The target was a cupin domain-containing protein from Nocardia.

Target sequence: MKENLMYLEPKQAKVIFPPDIFTGLGWIDFIYRGRELSQARLNTLLFSPGSRTAWHCIGLGQTLHVTEGSGLVVARDEFVIPVRTGDTVRISPGEEYWQGAMPDSFVSMLALWEGDEVVVGEHIPDAEYAAAVSVARRLPAG

Starting binder: MSKEEILEYLKQAKPYLVKQYGLPEEIDGFDEDNAEELVEYFLKHVPSPLARRFLRRVLEELREQ

The two are predicted to dock like this:
């Protein structure tokens, strides 16, 4: 059957943050995973206050778009970007980073990337998270 | 996810909900017996659409236990 020009994708799974990849409570809403010619991966990440990913790296990079709330995206060497509704962060291929919510806010992010090459590292201990939050609070939101 | 894990995460979110929305600080802890009722209480009083979306998902998880 090759006659469809467009179609409605079935609703995908919603799962609680896996504890081996995340600290704290949140949800991954799977939106789209490309098939055949497409390698696109699209999720929503719903972070509760203080929750965050582990360090990770996506082989072809990732785009994060904040749909609601306040959060941060952090690369190595204390490179911290505070984010809020409407902000977009592009993470280049090979960059190691983590993201999460501010301690006083929920944050919702669309996460778009390509392929399946993902490397997950260490969780972010509370002290390291608090240090990044302190840096974020001294910076203007982007 | 187990009910115990859900309760632990709710305990982490409780201070935020109380402070941000001016709810009574004397709402005592979640446990398996009152968690669903307490989440329903927060849903009645928390105006934020994002916070409410999280709370509804938590409620669904508690009801599936």
């Amino acid at each position: 059957m090759k006659e469809n020009l467009m179609y409605l994708e079935p609703k995908q799974a919603k799962v609680i943050f896996p504890p081996d990849i995340f600290t704290g409570l949140g949800w991954i809403d799977f939106i789209y995973r490309g098939r055949e010619l497409s390698q696109a991966r699209l999720n929503t990440l719903l972070f509760s206050p203080g929750s965050r990913t582990a360090w990770h790296c996506i082989g072809l990079g990732q785009t994060l778009h904040v749909t609601e709330g306040s959060g941060l995206v952090v690369a190595r060497d204390e490179f911290v970007i505070p984010v809020r509704t409407g902000d977009t962060v592009r993470i280049s291929p090979g960059e190691e980073y983590w993201q999460g919510a501010m301690p006083d806010s929920f944050v919702s992010m669309l996460a778009l990337w390509e392929g399946d090459e993902v490397v997950v590292g260490e969780h972010i201990p509370d002290a390291e998270y608090a240090a990044a939050v302190s840096v974020a609070r001294r910076l203007p939101a982007g | 996810m187990s009910k115990e894990e859900i309760l632990e995460y709710l305990k982490q979110a409780k201070p935020y909900l109380v402070k941000q929305y001016g709810l009574p600080e004397e709402i005592d802890g979640f446990d398996e017996d009152n968690a669903e009722e307490l989440v329903e209480y927060f849903l009645k009083h928390v105006p934020s659409p994002l916070a409410r979306r999280f709370l509804r998902r938590v409620l669904e998880e508690l009801r599936e236990q």

All structures and effects on binding described here came from computational prediction, not from laboratory tests.

Assuming the binder acquired Ala13 to Leu (helix 1) and Val58 to Thr (helix 3), the complex was predicted to be more stable. The starting binder had no reliable placement on the target. Now Leu13 rested against target Pro49 and Phe106, and Thr58 hydrogen-bonded to target Trp27, which valine's side chain cannot do. Either substitution may have anchored the binder, and this design became the incumbent.

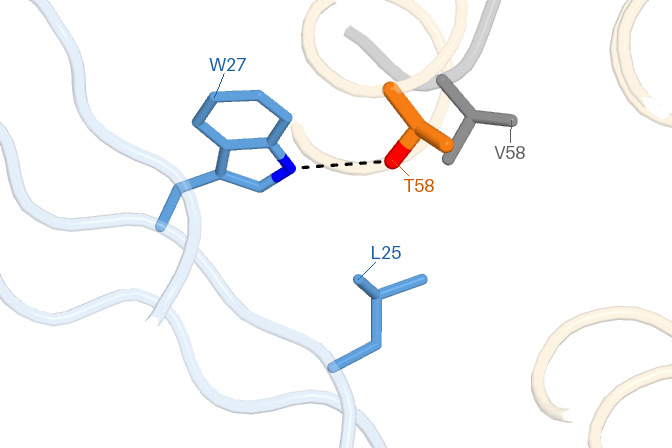
Val58 to Thr beside target Leu25 and Trp27, with the old side chain gray, the new one orange and target residues blue. Each close-up shows one of several predicted models, with close polar atoms joined by dashes; the text counts only contacts that most of the models share.

When Tyr16 to Arg (helix 1) and Phe54 to Leu (helix 3) were introduced, the modelled complex was tighter. Leu54 kept target Leu25, Leu46, Ser48 and Phe106 but gave up Gly26 and Trp27, while Arg16 retained only target Pro49. Binder Leu17 and Leu50 gained contacts, Leu13 lost one, and Gln20 hydrogen-bonded to the backbone of target Asp104. A smaller residue 54 may have let the helices settle differently. Both substitutions were kept.

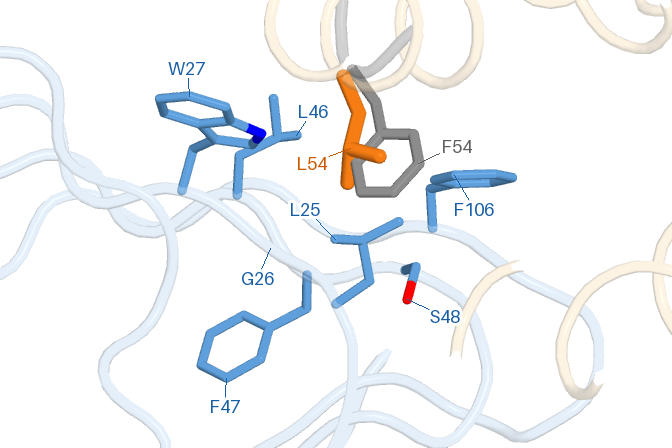
Phe54 to Leu among target Leu25, Trp27, Leu46 and Phe106.

The variant with Tyr9 to Phe, Leu13 to Val, Ala51 to Arg and Arg53 to Asn was predicted to bind far less tightly than the incumbent. It had no dependable pose. Possible causes in helix 3 were losing Arg53's salt bridge to target Glu68 and putting a long, charged residue where Ala51 met target Phe106.

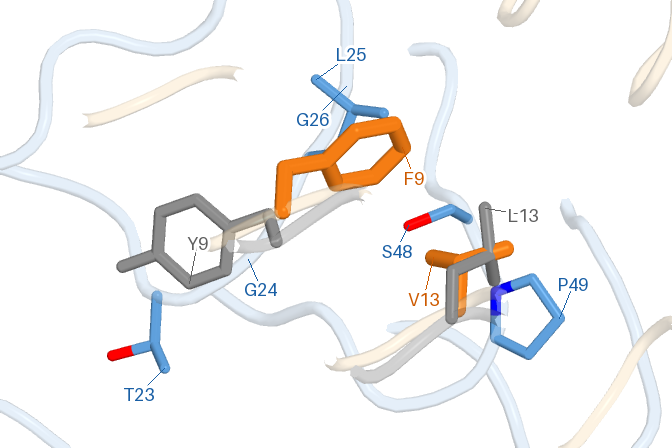
Tyr9 to Phe and Leu13 to Val near target Gly24 and Pro49, overlaid on the earlier pose.

With Met1 to Phe, Ile6 to Phe, Arg53 to Ile and Leu54 to Lys, the computed association deteriorated sharply. The binder could not be placed reliably. Lys54 would bring a charge among target Leu25, Leu46 and Phe106, a plausible cost, but the Arg53 salt bridge was also removed and both N-terminal residues touching target Ile16 had changed.

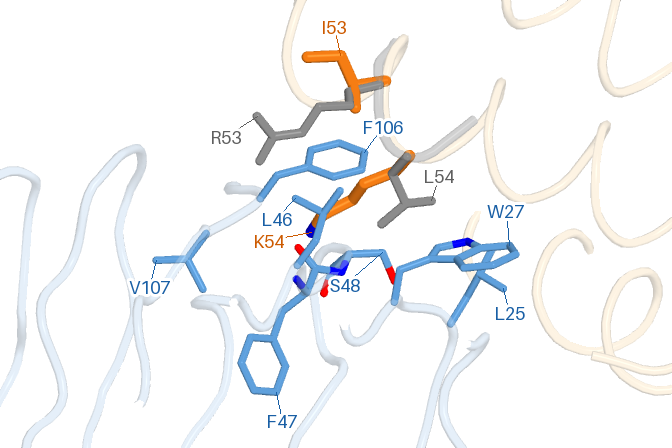
Leu54 to Lys and Arg53 to Ile near target Leu25, Leu46 and Phe106, overlaid on the earlier pose.

The binder bearing Tyr9 to Gln, Ala51 to Met, Arg53 to Leu and Thr58 to Tyr was predicted to engage the target far less tightly. No clear binding mode remained. Leucine cannot pair with target Glu68, and tyrosine may have been too long to reproduce Thr58's hydrogen bond to target Trp27.

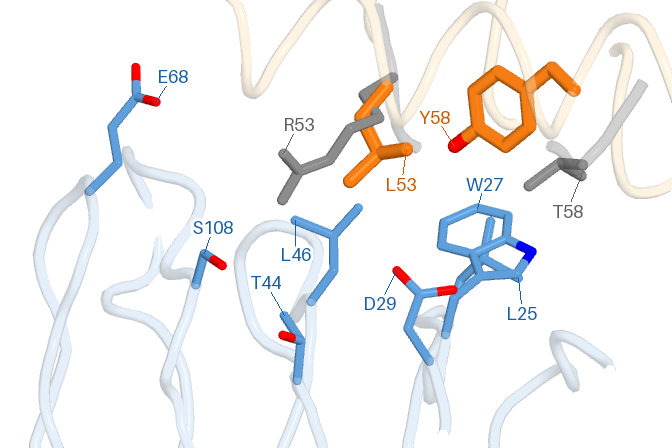
Arg53 to Leu and Thr58 to Tyr near target Trp27, Leu46 and Glu68.

Assuming Arg16 to Thr, Ala51 to Asp, Arg57 to Ile and Thr58 to Val, the complex was expected to be much less stable. Its pose was uncertain. In helix 3, these substitutions removed the groups bonding to target Asp29 and Trp27 and set a carboxylate beside target Phe106. Their effects could not be separated.

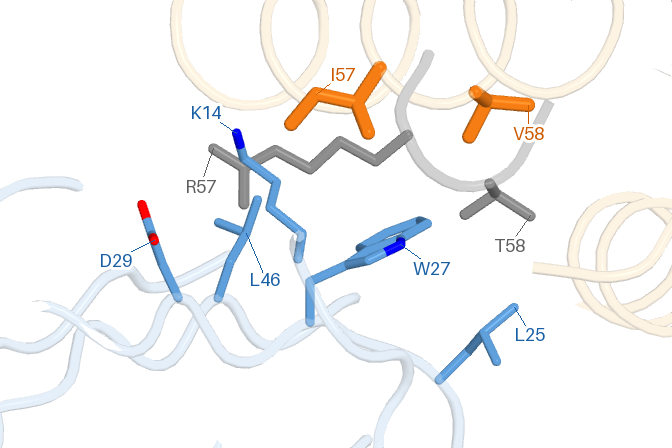
Arg57 to Ile and Thr58 to Val near target Lys14, Trp27 and Asp29.

When Met1 to Val (N-terminal loop) and Leu10 to Val (helix 1) were introduced, the modelled complex was far weaker. The binder lost its defined placement. Met1 had touched target Ile16, and Leu10 target Leu25. Valine is shorter and less favorable in helices, so reach or helix stability may have suffered.

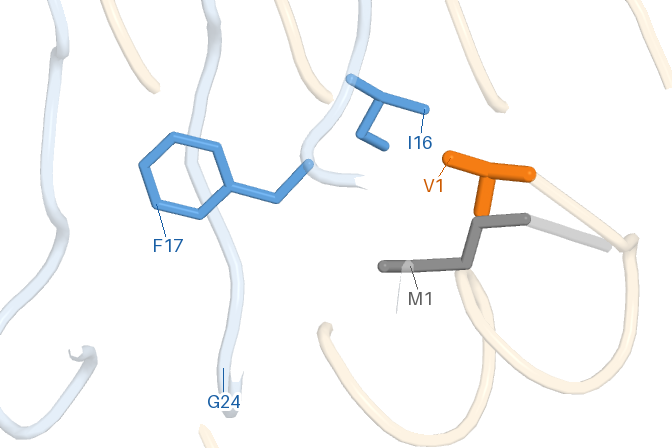
Met1 to Val near target Ile16 and Phe17, overlaid on the earlier pose.

The variant with Leu13 to Tyr and Leu17 to Met, both in helix 1, was predicted to bind far less tightly than the incumbent. No trustworthy pose emerged. The leucines had lain against target Pro49 and Phe106, respectively, and a bulky tyrosine may have fitted that loop surface poorly.

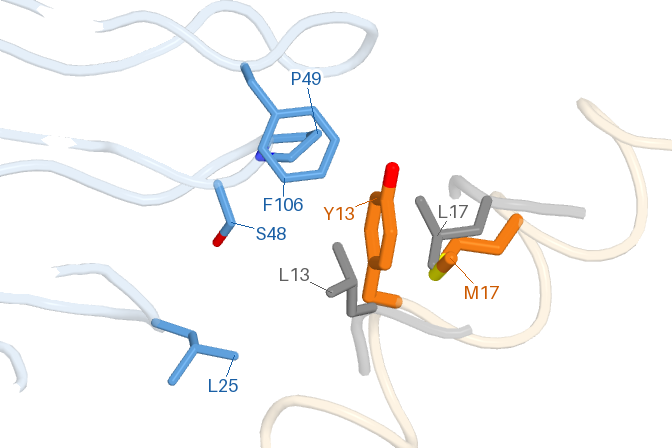
Leu13 to Tyr and Leu17 to Met near target Pro49 and Phe106.

With Gln12 to Lys, Arg16 to Tyr, Ser48 to Asp and Arg57 to Asn, the predicted association improved. The restored Tyr16 spread its ring across target Pro49, Asp104 and Phe106, and binder Leu13 regained Phe106, though Gln20's hydrogen bond was lost. Asn57 stayed against target Lys14 and Trp27 without the salt bridge to Asp29, which thus appeared dispensable. Binder Lys12 (helix 1) and Asp48 (a loop) made no lasting target contact. All four substitutions passed into the new incumbent.

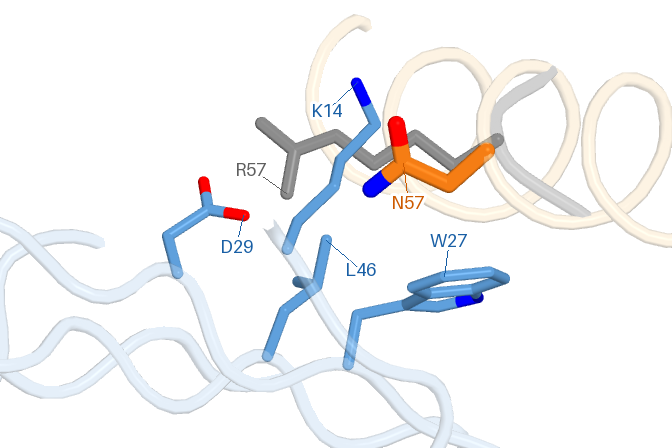
Arg57 to Asn beside target Lys14, Trp27 and Asp29.

The binder bearing Leu17 to Ile and Ala51 to Trp was predicted to engage the target far less tightly. Its position became indeterminate. Both original residues had touched target Phe106, and there was probably little room for tryptophan where a methyl group had sat.

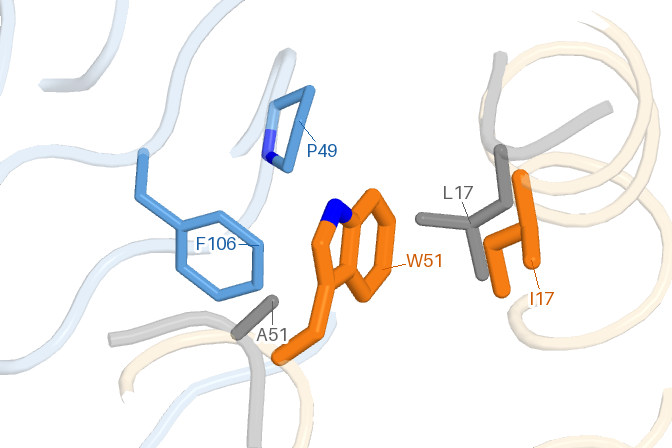
Ala51 to Trp and Leu17 to Ile near target Pro49 and Phe106.

Assuming Tyr9 to Lys, Leu50 to Asp, Ala51 to Val and Leu54 to Tyr, the computed complex was much less stable. No convincing pose was found. Leu50, in helix 3, had contacted target Leu46, Glu68 and Phe106 through Ser108. Aspartate there would remove nonpolar surface and might repel Glu68, while Tyr54 would add a hydroxyl to a largely hydrophobic patch.

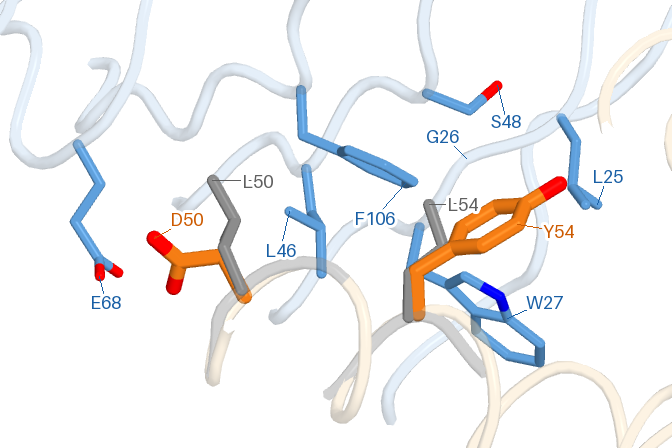
Leu50 to Asp and Leu54 to Tyr near target Leu46, Glu68 and Phe106, overlaid on the earlier pose.

When Tyr9 to Glu (helix 1) and Leu54 to Ile (helix 3) were introduced, the modelled complex was tighter. Glu9 stayed against target Gly24 and Leu25 without tyrosine's hydrogen bond to the Gly24 backbone. Ile54 kept target Leu25, Leu46 and Phe106 but left Ser48, and binder Arg53 switched its salt bridge from target Glu68 to Asp29. These contacts did not clearly explain the gain. The design became the incumbent.

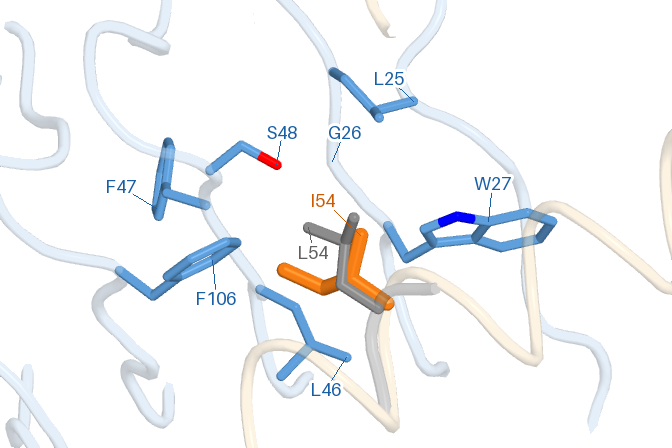
Leu54 to Ile among target Leu25, Leu46 and Phe106.

The variant with Glu36 to Ile (helix 2) and Leu50 to Ala was predicted to bind less tightly than the incumbent. Residue 36 had no steady target contact in either form. Ala50 retained only target Glu68, now with a backbone hydrogen bond, so losing leucine's broad hydrophobic coverage was the likelier cause.

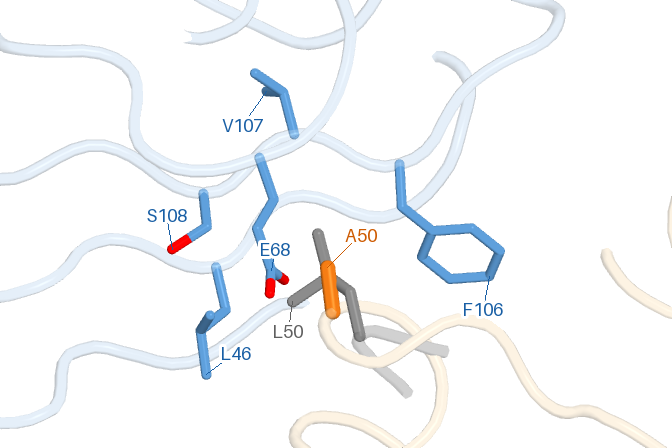
Leu50 to Ala near target Leu46, Glu68 and Phe106.

With Leu10 to Tyr, Leu50 to Ile, Ala51 to Val and Glu60 to Arg, the computed association deteriorated greatly. The binder had no settled pose. Arg60 put a positive charge where glutamate had paired with target Lys14, and adjacent beta-branched residues at 50 and 51 may have strained helix 3 beside target Phe106.

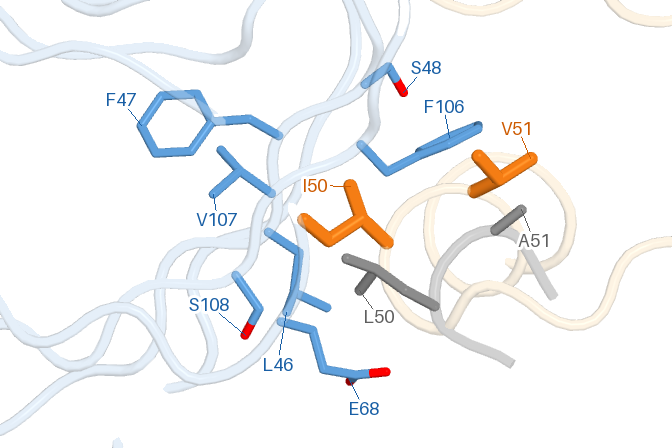
Leu50 to Ile and Ala51 to Val near target Leu46 and Phe106, overlaid on the earlier pose.

The binder bearing Leu17 to Phe and Ile54 to Leu was predicted to engage the target about as tightly as the incumbent. Phe17 still met target Phe106, and Leu54 added target Trp27 and Ser48. However, binder Leu13 lost Phe106 and Arg53 lost its bridge to target Asp29, so gains and losses may have cancelled. The incumbent stayed.

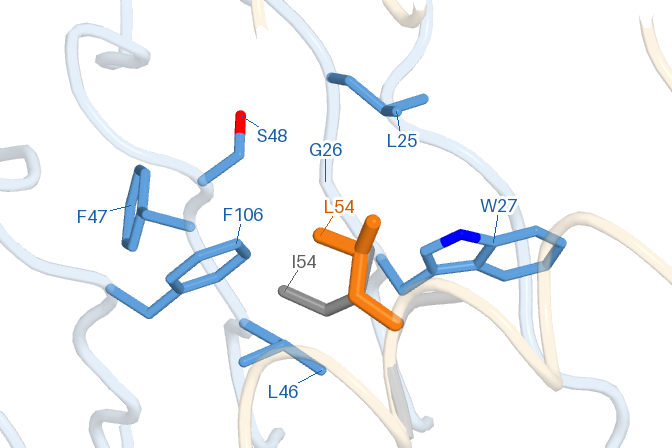
Ile54 to Leu among target Leu25, Trp27, Leu46 and Ser48.

Assuming Ile6 to Val (helix 1) and Glu60 to Ala (helix 3), the complex was expected to be less stable. The shorter Val6 only grazed target Ile16, and Ala60 could not form the salt bridge to target Lys14. Binder Asn57 also left Lys14, and Met1 left target Pro19. Either truncation could have been responsible.

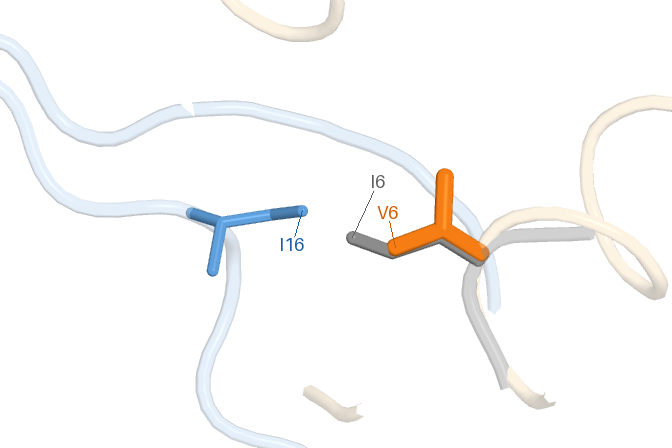
Ile6 to Val beside target Ile16.

When Leu17 to Phe and Asn57 to His were introduced, the modelled complex was about as tight as before. His57 remained against target Lys14 and Trp27, trading a hydrogen bond to Lys14 for one to target Asp29, and Phe17 kept target Phe106. Both positions apparently tolerated a ring, but neither substitution was adopted.

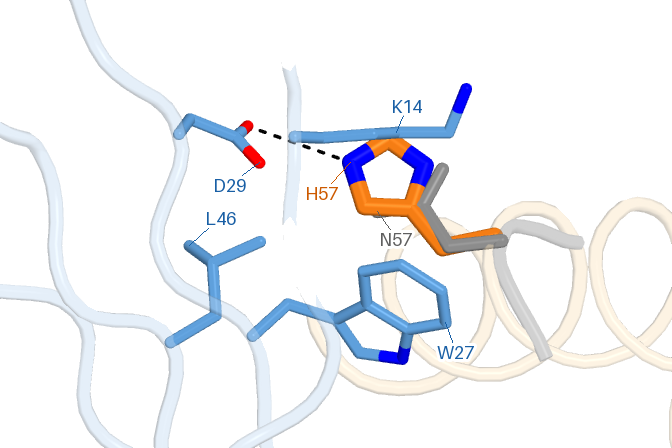
Asn57 to His beside target Lys14, Trp27 and Asp29.

The variant with Leu10 to Phe, Leu50 to Val, Ile54 to Leu and Glu61 to Gln was predicted to bind less tightly than the incumbent. Phe10 only brushed target Leu25, as leucine had, and Gln61 stayed against target Trp27. Both Val50 and Leu54 lacked their predecessors' contact with target Leu46, which may explain the decline.

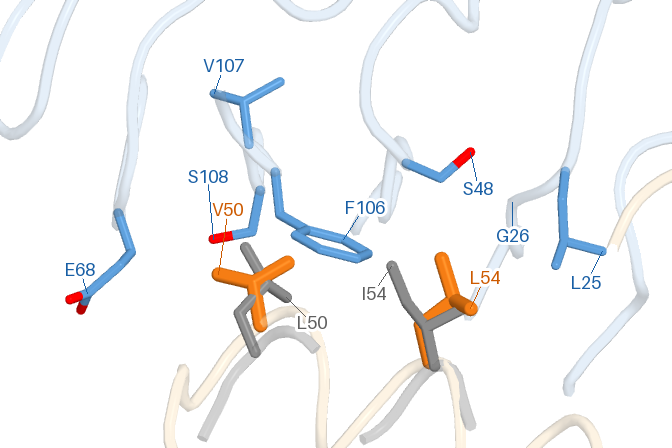
Ile54 to Leu and Leu50 to Val near target Leu25, Glu68 and Phe106.

The best design overall was the one that introduced Tyr9 to Glu and Leu54 to Ile. It had a confidently modelled interface and far better predicted binding than the start, from which it differed by Tyr9 to Glu, Gln12 to Lys, Ala13 to Leu, Ser48 to Asp, Phe54 to Ile, Arg57 to Asn and Val58 to Thr.

Final binder: MSKEEILEELKKLKPYLVKQYGLPEEIDGFDEDNAEELVEYFLKHVPDPLARRILRNTLEELREQ

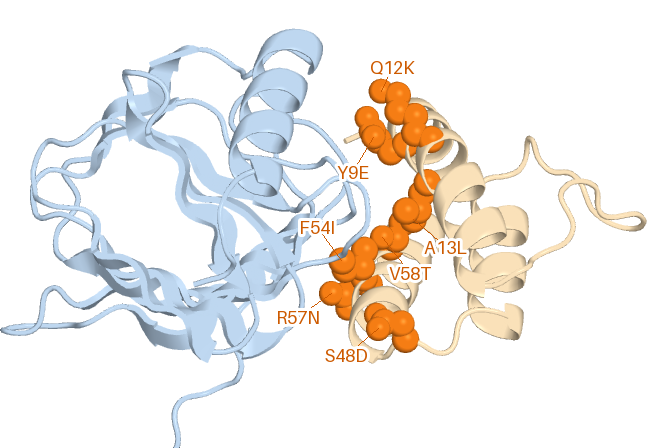
The whole final complex, with the target pale blue, the binder pale orange and side chains that differ from the start as orange spheres.

The predictions favored hydrophobic coverage of target Leu25, Leu46, Pro49 and Phe106. Helix 1 supplied Leu13, Tyr16 and Leu or Phe at 17, while helix 3 supplied Leu50, a small Ala51 and Ile or Leu at 54. Nearby, binder Met1 and Ile6 covered target Ile16. Along the target's strands, the favored binder residues were polar: Arg53 for target Asp29 or Glu68, Asn or His at 57 and Glu60 for target Lys14, and Thr58 for target Trp27.

The predictions disfavored designs that enlarged Ala51, shortened Leu50, put charge at 50 or 54, or replaced Leu13, Arg53, Thr58 or Glu60. Because substitutions always came in groups, these preferences were inferred from recurring patterns rather than isolated effects.